User: The target is an archaeal DUF5611 domain-containing protein, possibly just one domain of it, and the binder is a nanobody.

Target: MRNYEVKRGHGKTLEKGGLRKRLAEVFDGVSDKGDWHVASYGALQQVTVRMVSKTEIELDSQLDTTASLEVATDTHKRFNKFLEIVTGFTAKQRNTRAKAKAKAEAKAAAAQENGD

Starting nanobody: EVQLVESGGGLVQAGGSLRLSCAASGFTRRIILMYWYRQAPGKEREWVAAINSNGQTNYADSVKGRFTISRDNSKNTVYLQMNSLKPEDTAVYYCNVLVATSGDELYDYWGQGTQVTVSS

In silico complex, binder last:
């Protein structure tokens, strides 16, 4: 289970069924399980996603690690396409932003722990 | 924290060869897929080659027969052997890896890039 930041202002495209619509455009076999939307594609045996807020989605995935190179690489490309469409960030931007956030949180936690 | 560091770039004459390396550090997880991408000035980043955990490989048509991707799992390192280099191969080369955790989380890591310049 992993959370993904959604670009400020982009979350409007996901509201009122927008997230489910994006999932259906990119993946196969879309269904619902409570607040979660469920799909599959290629080596992704299951992708489960929900909107947490206008700036955050939560996603779980089950990857078949035995898939052929052709299937696995196509799946990876499709997964990144989905995340870019729904978050507004590329994979590189998501990685850079996640690293910066983790560093800032660690620094703030250290400062709070050492503050008198 | 996982870090990817590319090396082996530089200036080379057309027809020459270079070997790029991408060393992964801080890995306690299984790398599923490893890739090389490149980005020339003013152009979009393009895929060059891929290798999976089973050693299967694939290449972009523009590099097929000239470039070879390989991996050394004991060192968590991927290589790109580039032969018969052309000026069109001039770009920043990036490694990219897909990692799957035991908790079914997917992580996509990118290196900082290494410059390859092929002079005519």

What is the site like?

Model: It combines a helical surface, including target Leu69, Thr73, His76 and Phe79, with strands carrying Arg2 and Asp60 to Leu63. Numbering is sequential along each chain, with no antibody scheme. Every structure here is predicted, and each effect comes from comparing computed interfaces rather than from measurement.

User: What does Leu106Ala in the binder's CDR3 do?

Model: This variant ranks worse than the start. Leu106 rests against target Phe79 and makes a backbone hydrogen bond to Arg2. Alanine keeps only the Phe79 contact, and the nanobody shifts, gaining framework contacts but losing hydrogen bonds to target His76.

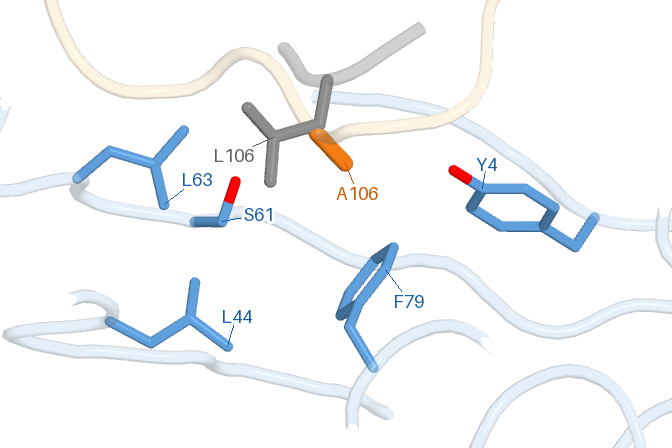
Leu106Ala, with the old side chain in gray, the new in orange, and target residues including Leu63 and Phe79 in blue. Each close-up shows one of several predicted models, with close polar atoms joined by dashes; the text follows the consensus of the predictions, so the two can differ.

User: And Glu105Gln, next door?

Model: Computed binding goes down. Glutamine stays against target Met1, as glutamate does, and adds a hydrogen bond to Asp60, so the contacts do not explain the drop.

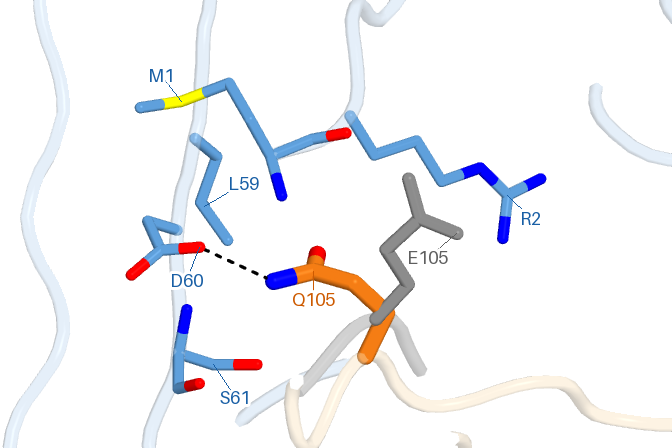
Glu105Gln with target Met1, Arg2 and Asp60.

User: How about Leu106Pro?

Model: The predicted effect is negative. Proline still touches target Phe79, and binder Trp110 now meets target Ala91, but the backbone bond to Arg2 disappears. Proline's constrained backbone, which has no amide hydrogen, may suit this strand poorly.

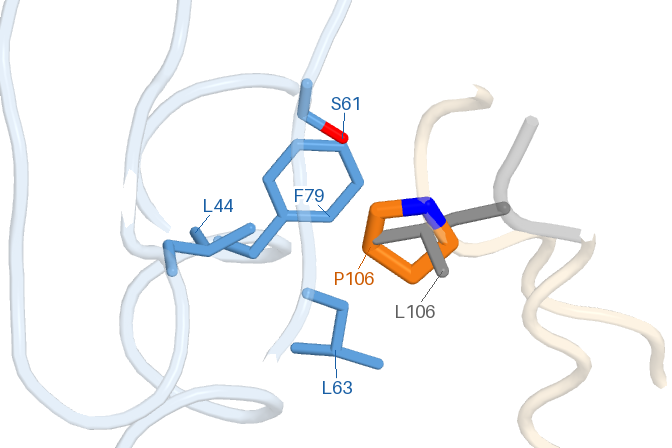
Leu106Pro with target Ser61, Leu63 and Phe79.

User: What about a larger residue, Leu106Trp?

Model: It ranks worse than the start. Tryptophan reaches target Leu44, Leu63, Thr75 and His76 as well as Phe79, yet loses the backbone bond to Arg2. Its bulk may displace the loop, costing more than the extra packing returns.

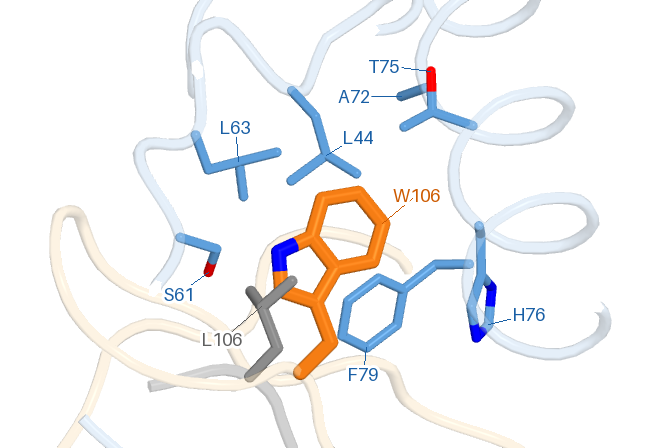
Leu106Trp among target Leu44, Leu63, His76 and Phe79.

User: In CDR2, what happens with Asn52Val?

Model: The modelled interaction gets much weaker. Asn52 only grazes target Leu69, but with valine the nanobody cannot be placed reliably. So light a contact does not explain this; asparagine may help shape the loop.

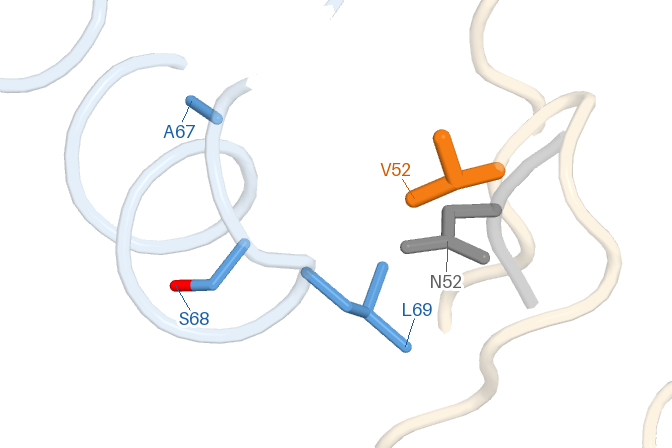
Asn52Val with target Ala67, Ser68 and Leu69.

User: And Gln56Leu, in the same loop?

Model: By the model, this variant is far less likely to bind. Gln56 lies against target Leu69, which might seem a good partner for leucine. However, no dependable arrangement emerges, leaving the cause unclear.

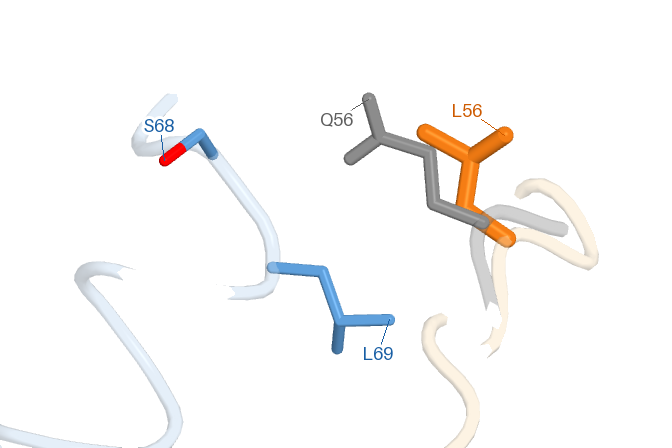
Gln56Leu with target Ser68 and Leu69.

User: What does Ala50Leu do, also in CDR2?

Model: Computed binding goes down sharply. Alanine's methyl group already touches target Leu69, and with leucine the docking becomes uncertain. The longer side chain may not fit the available space.

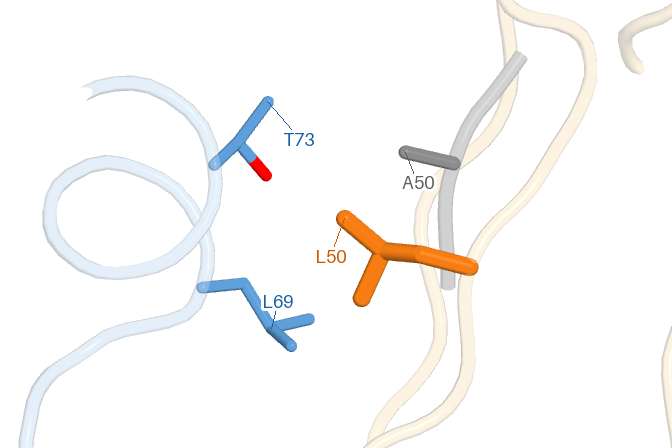
Ala50Leu with target Leu69 and Thr73.

User: How does Asn96Asp in CDR3 fare?

Model: It ranks far worse. Asn96 just brushes target His76, and aspartate yields no trustworthy complex. The two residues have similar shapes, so the new charge or the lost hydrogen bond donor may be responsible.

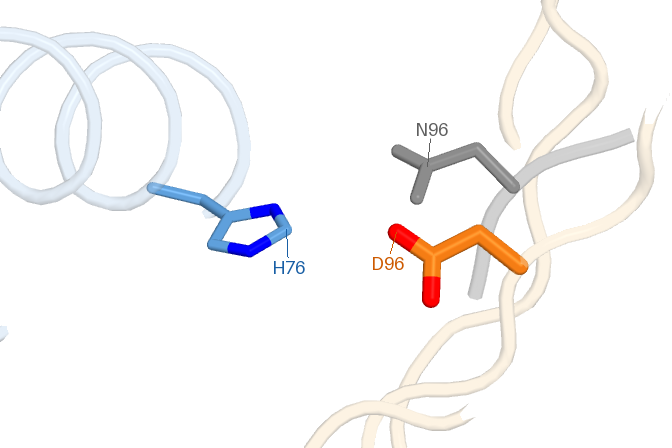
Asn96Asp with target His76.

User: What about Ala50Val?

Model: The modelled interaction gets stronger, and this variant replaces the start as the running best. Valine keeps the contact with target Leu69 and adds Thr73, while binder Ile32 now meets target Leu63. A short, branched hydrophobic group plausibly fills a gap that alanine leaves open and leucine overfills.

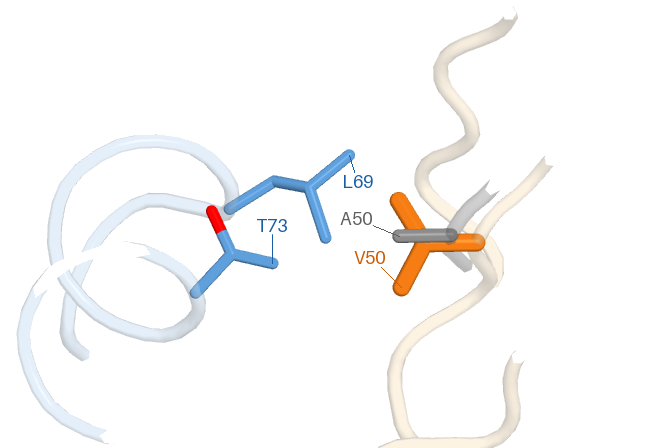
Ala50Val with target Leu69 and Thr73.

User: With Val50 in place, what does Glu105Gln do?

Model: It ranks worse than the running best. Glu105 here touches target Met1 and Arg2. Glutamine forms hydrogen bonds to Asp60 and the Met1 backbone but leaves Arg2. A negative charge may be more useful beside that arginine than the added bonds.

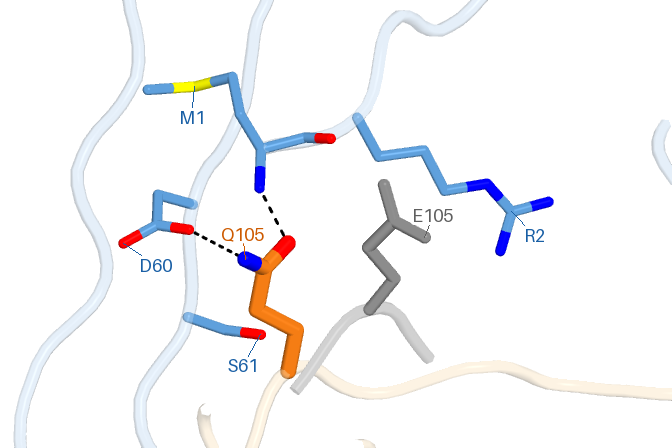
Glu105Gln with target Met1, Arg2, Asp60 and Ser61.

User: And Leu106Gly?

Model: The predicted effect is strongly negative. Leucine's packing against target Leu63 and Phe79 goes, as does its backbone bond to Arg2, and glycine merely skims Arg2 and Tyr4. The nanobody moves, and its Asp104 and Glu105 lose contacts too. Without a side chain here, the loop is probably too flexible and poorly anchored.

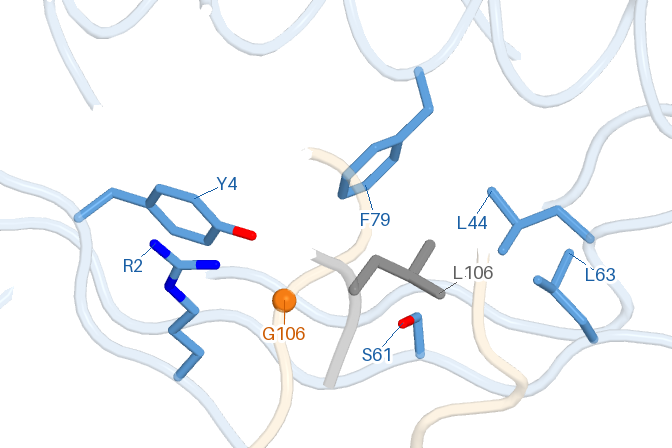
Leu106Gly with target Arg2, Tyr4, Leu63 and Phe79.

User: In CDR1, what happens with Ile32Val?

Model: Computed binding goes up, so the running best now carries Val32 and Val50. Both isoleucine and valine touch target Leu63, and the contact between binder Asp104 and target Ser61 adjusts. Trimming one carbon may let the neighbouring loops settle better, though the contacts give no clear reason.

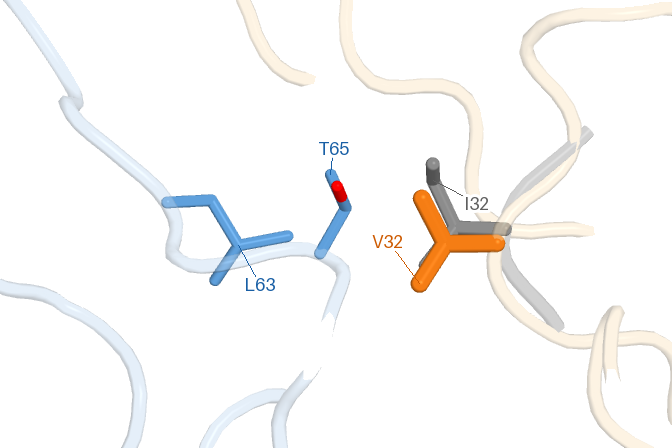
Ile32Val with target Leu63 and Thr65.

User: How does Glu105Gln behave on that background?

Model: The modelled interaction gets far weaker. Glutamine again gives up target Arg2 while bonding to Met1 and Asp60. Binder Gly103 also loses its backbone bond with target Met1, and binder Leu33 leaves target His76. Its poorer ranking on every background suggests that the charge matters.

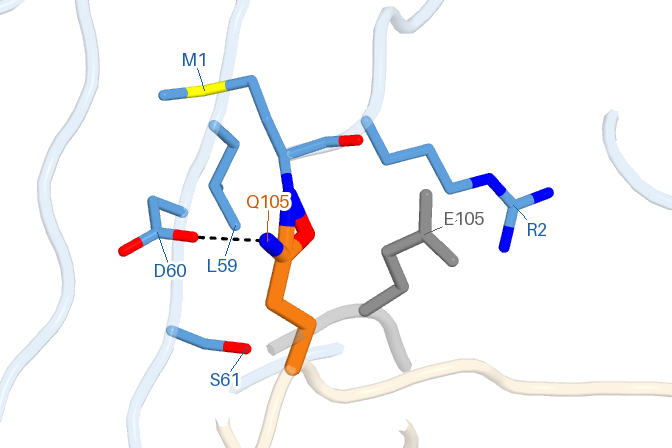
Glu105Gln with target Met1, Arg2, Leu59 and Asp60.

User: What about Asp104Leu in CDR3?

Model: This variant ranks far worse. Asp104 lies along target Asp60, Ser61 and Gln62, pairing its backbone with Ser61. Leucine removes a close approach of negative charges at Asp60, but loses those contacts and pairs with target Leu63 instead. The loop appears to slip along the strand, bringing binder Glu105 away from target Arg2 and close to Asp60.

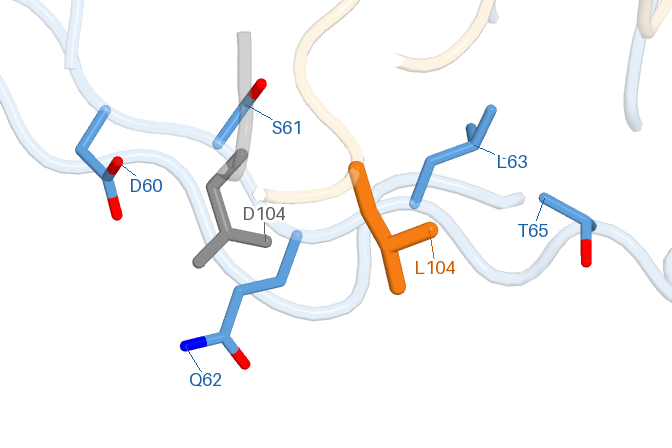
Asp104Leu with target Asp60, Ser61, Gln62 and Leu63.

User: And Leu106Ala, with both valines present?

Model: Computed binding is essentially unchanged, and the running best keeps Leu106. Alanine still touches target Leu63 and Phe79, while its backbone bonds to Ser61 instead of Arg2 and Tyr4. Binder Asp104 gains bonds to target Gln62 and Leu63, which may offset losses such as the bond from binder Gly103 to target Met1. The same edit ranks worse on the starting design, so its cost depends on context.

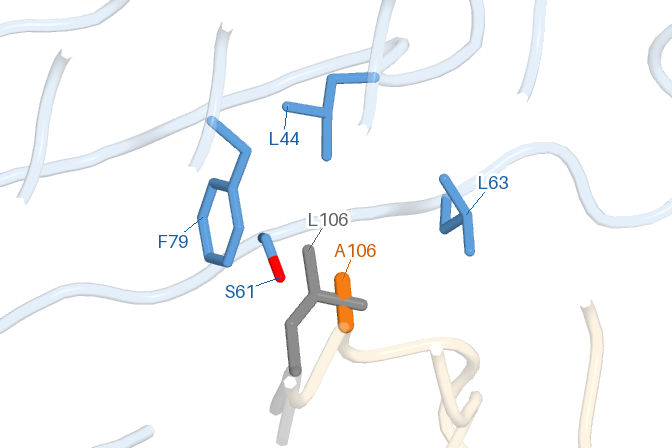
Leu106Ala with target Leu44, Ser61, Leu63 and Phe79.

User: What does Leu33Val in CDR1 do?

Model: The model makes this variant much less likely to bind. Leu33 spans target Ala72, Thr73 and His76, whereas valine leaves the nanobody's placement unresolved. The shorter side chain probably cannot reach across that helical patch.

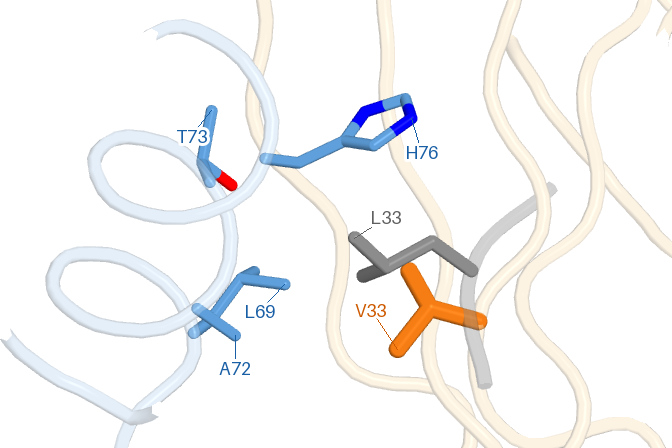
Leu33Val with target Ala72, Thr73 and His76.

User: Which design ranks best overall?

Model: The one carrying Ala50Val and Ile32Val. It ranks far better than the start, and its interface is predicted with confidence.

Final nanobody: EVQLVESGGGLVQAGGSLRLSCAASGFTRRIVLMYWYRQAPGKEREWVAVINSNGQTNYADSVKGRFTISRDNSKNTVYLQMNSLKPEDTAVYYCNVLVATSGDELYDYWGQGTQVTVSS

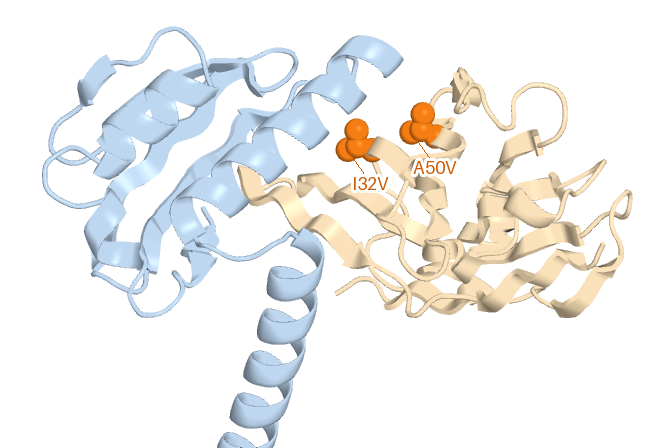
The final complex, with the target in pale blue, the binder in pale orange, and the Ile32Val and Ala50Val side chains as orange spheres.

User: What does this target want from a binder?

Model: The predictions favor closely sized hydrophobic side chains: binder Val50 against target Leu69 and Thr73, binder Leu33 across target Ala72, Thr73 and His76, and binder Val32 beside target Leu63. Binder Tyr35 and Asp108 supply hydrogen bonds to target His76, though no variant tests them.

Along the target's strands, they favor a CDR3 held by backbone hydrogen bonds, with binder Asp104 on target Ser61, acidic binder Glu105 beside target Arg2, and binder Leu106 against target Leu63 and Phe79. Alanine at 106 is tolerated with both valines present.

They argue against glycine, proline or tryptophan at binder position 106, glutamine at 105, leucine at 50 or 104, and valine at 33. They also favor keeping the binder's neutral polar Asn52, Gln56 and Asn96, where the hydrophobic or charged replacements tried rank far worse despite the modest contacts these residues make.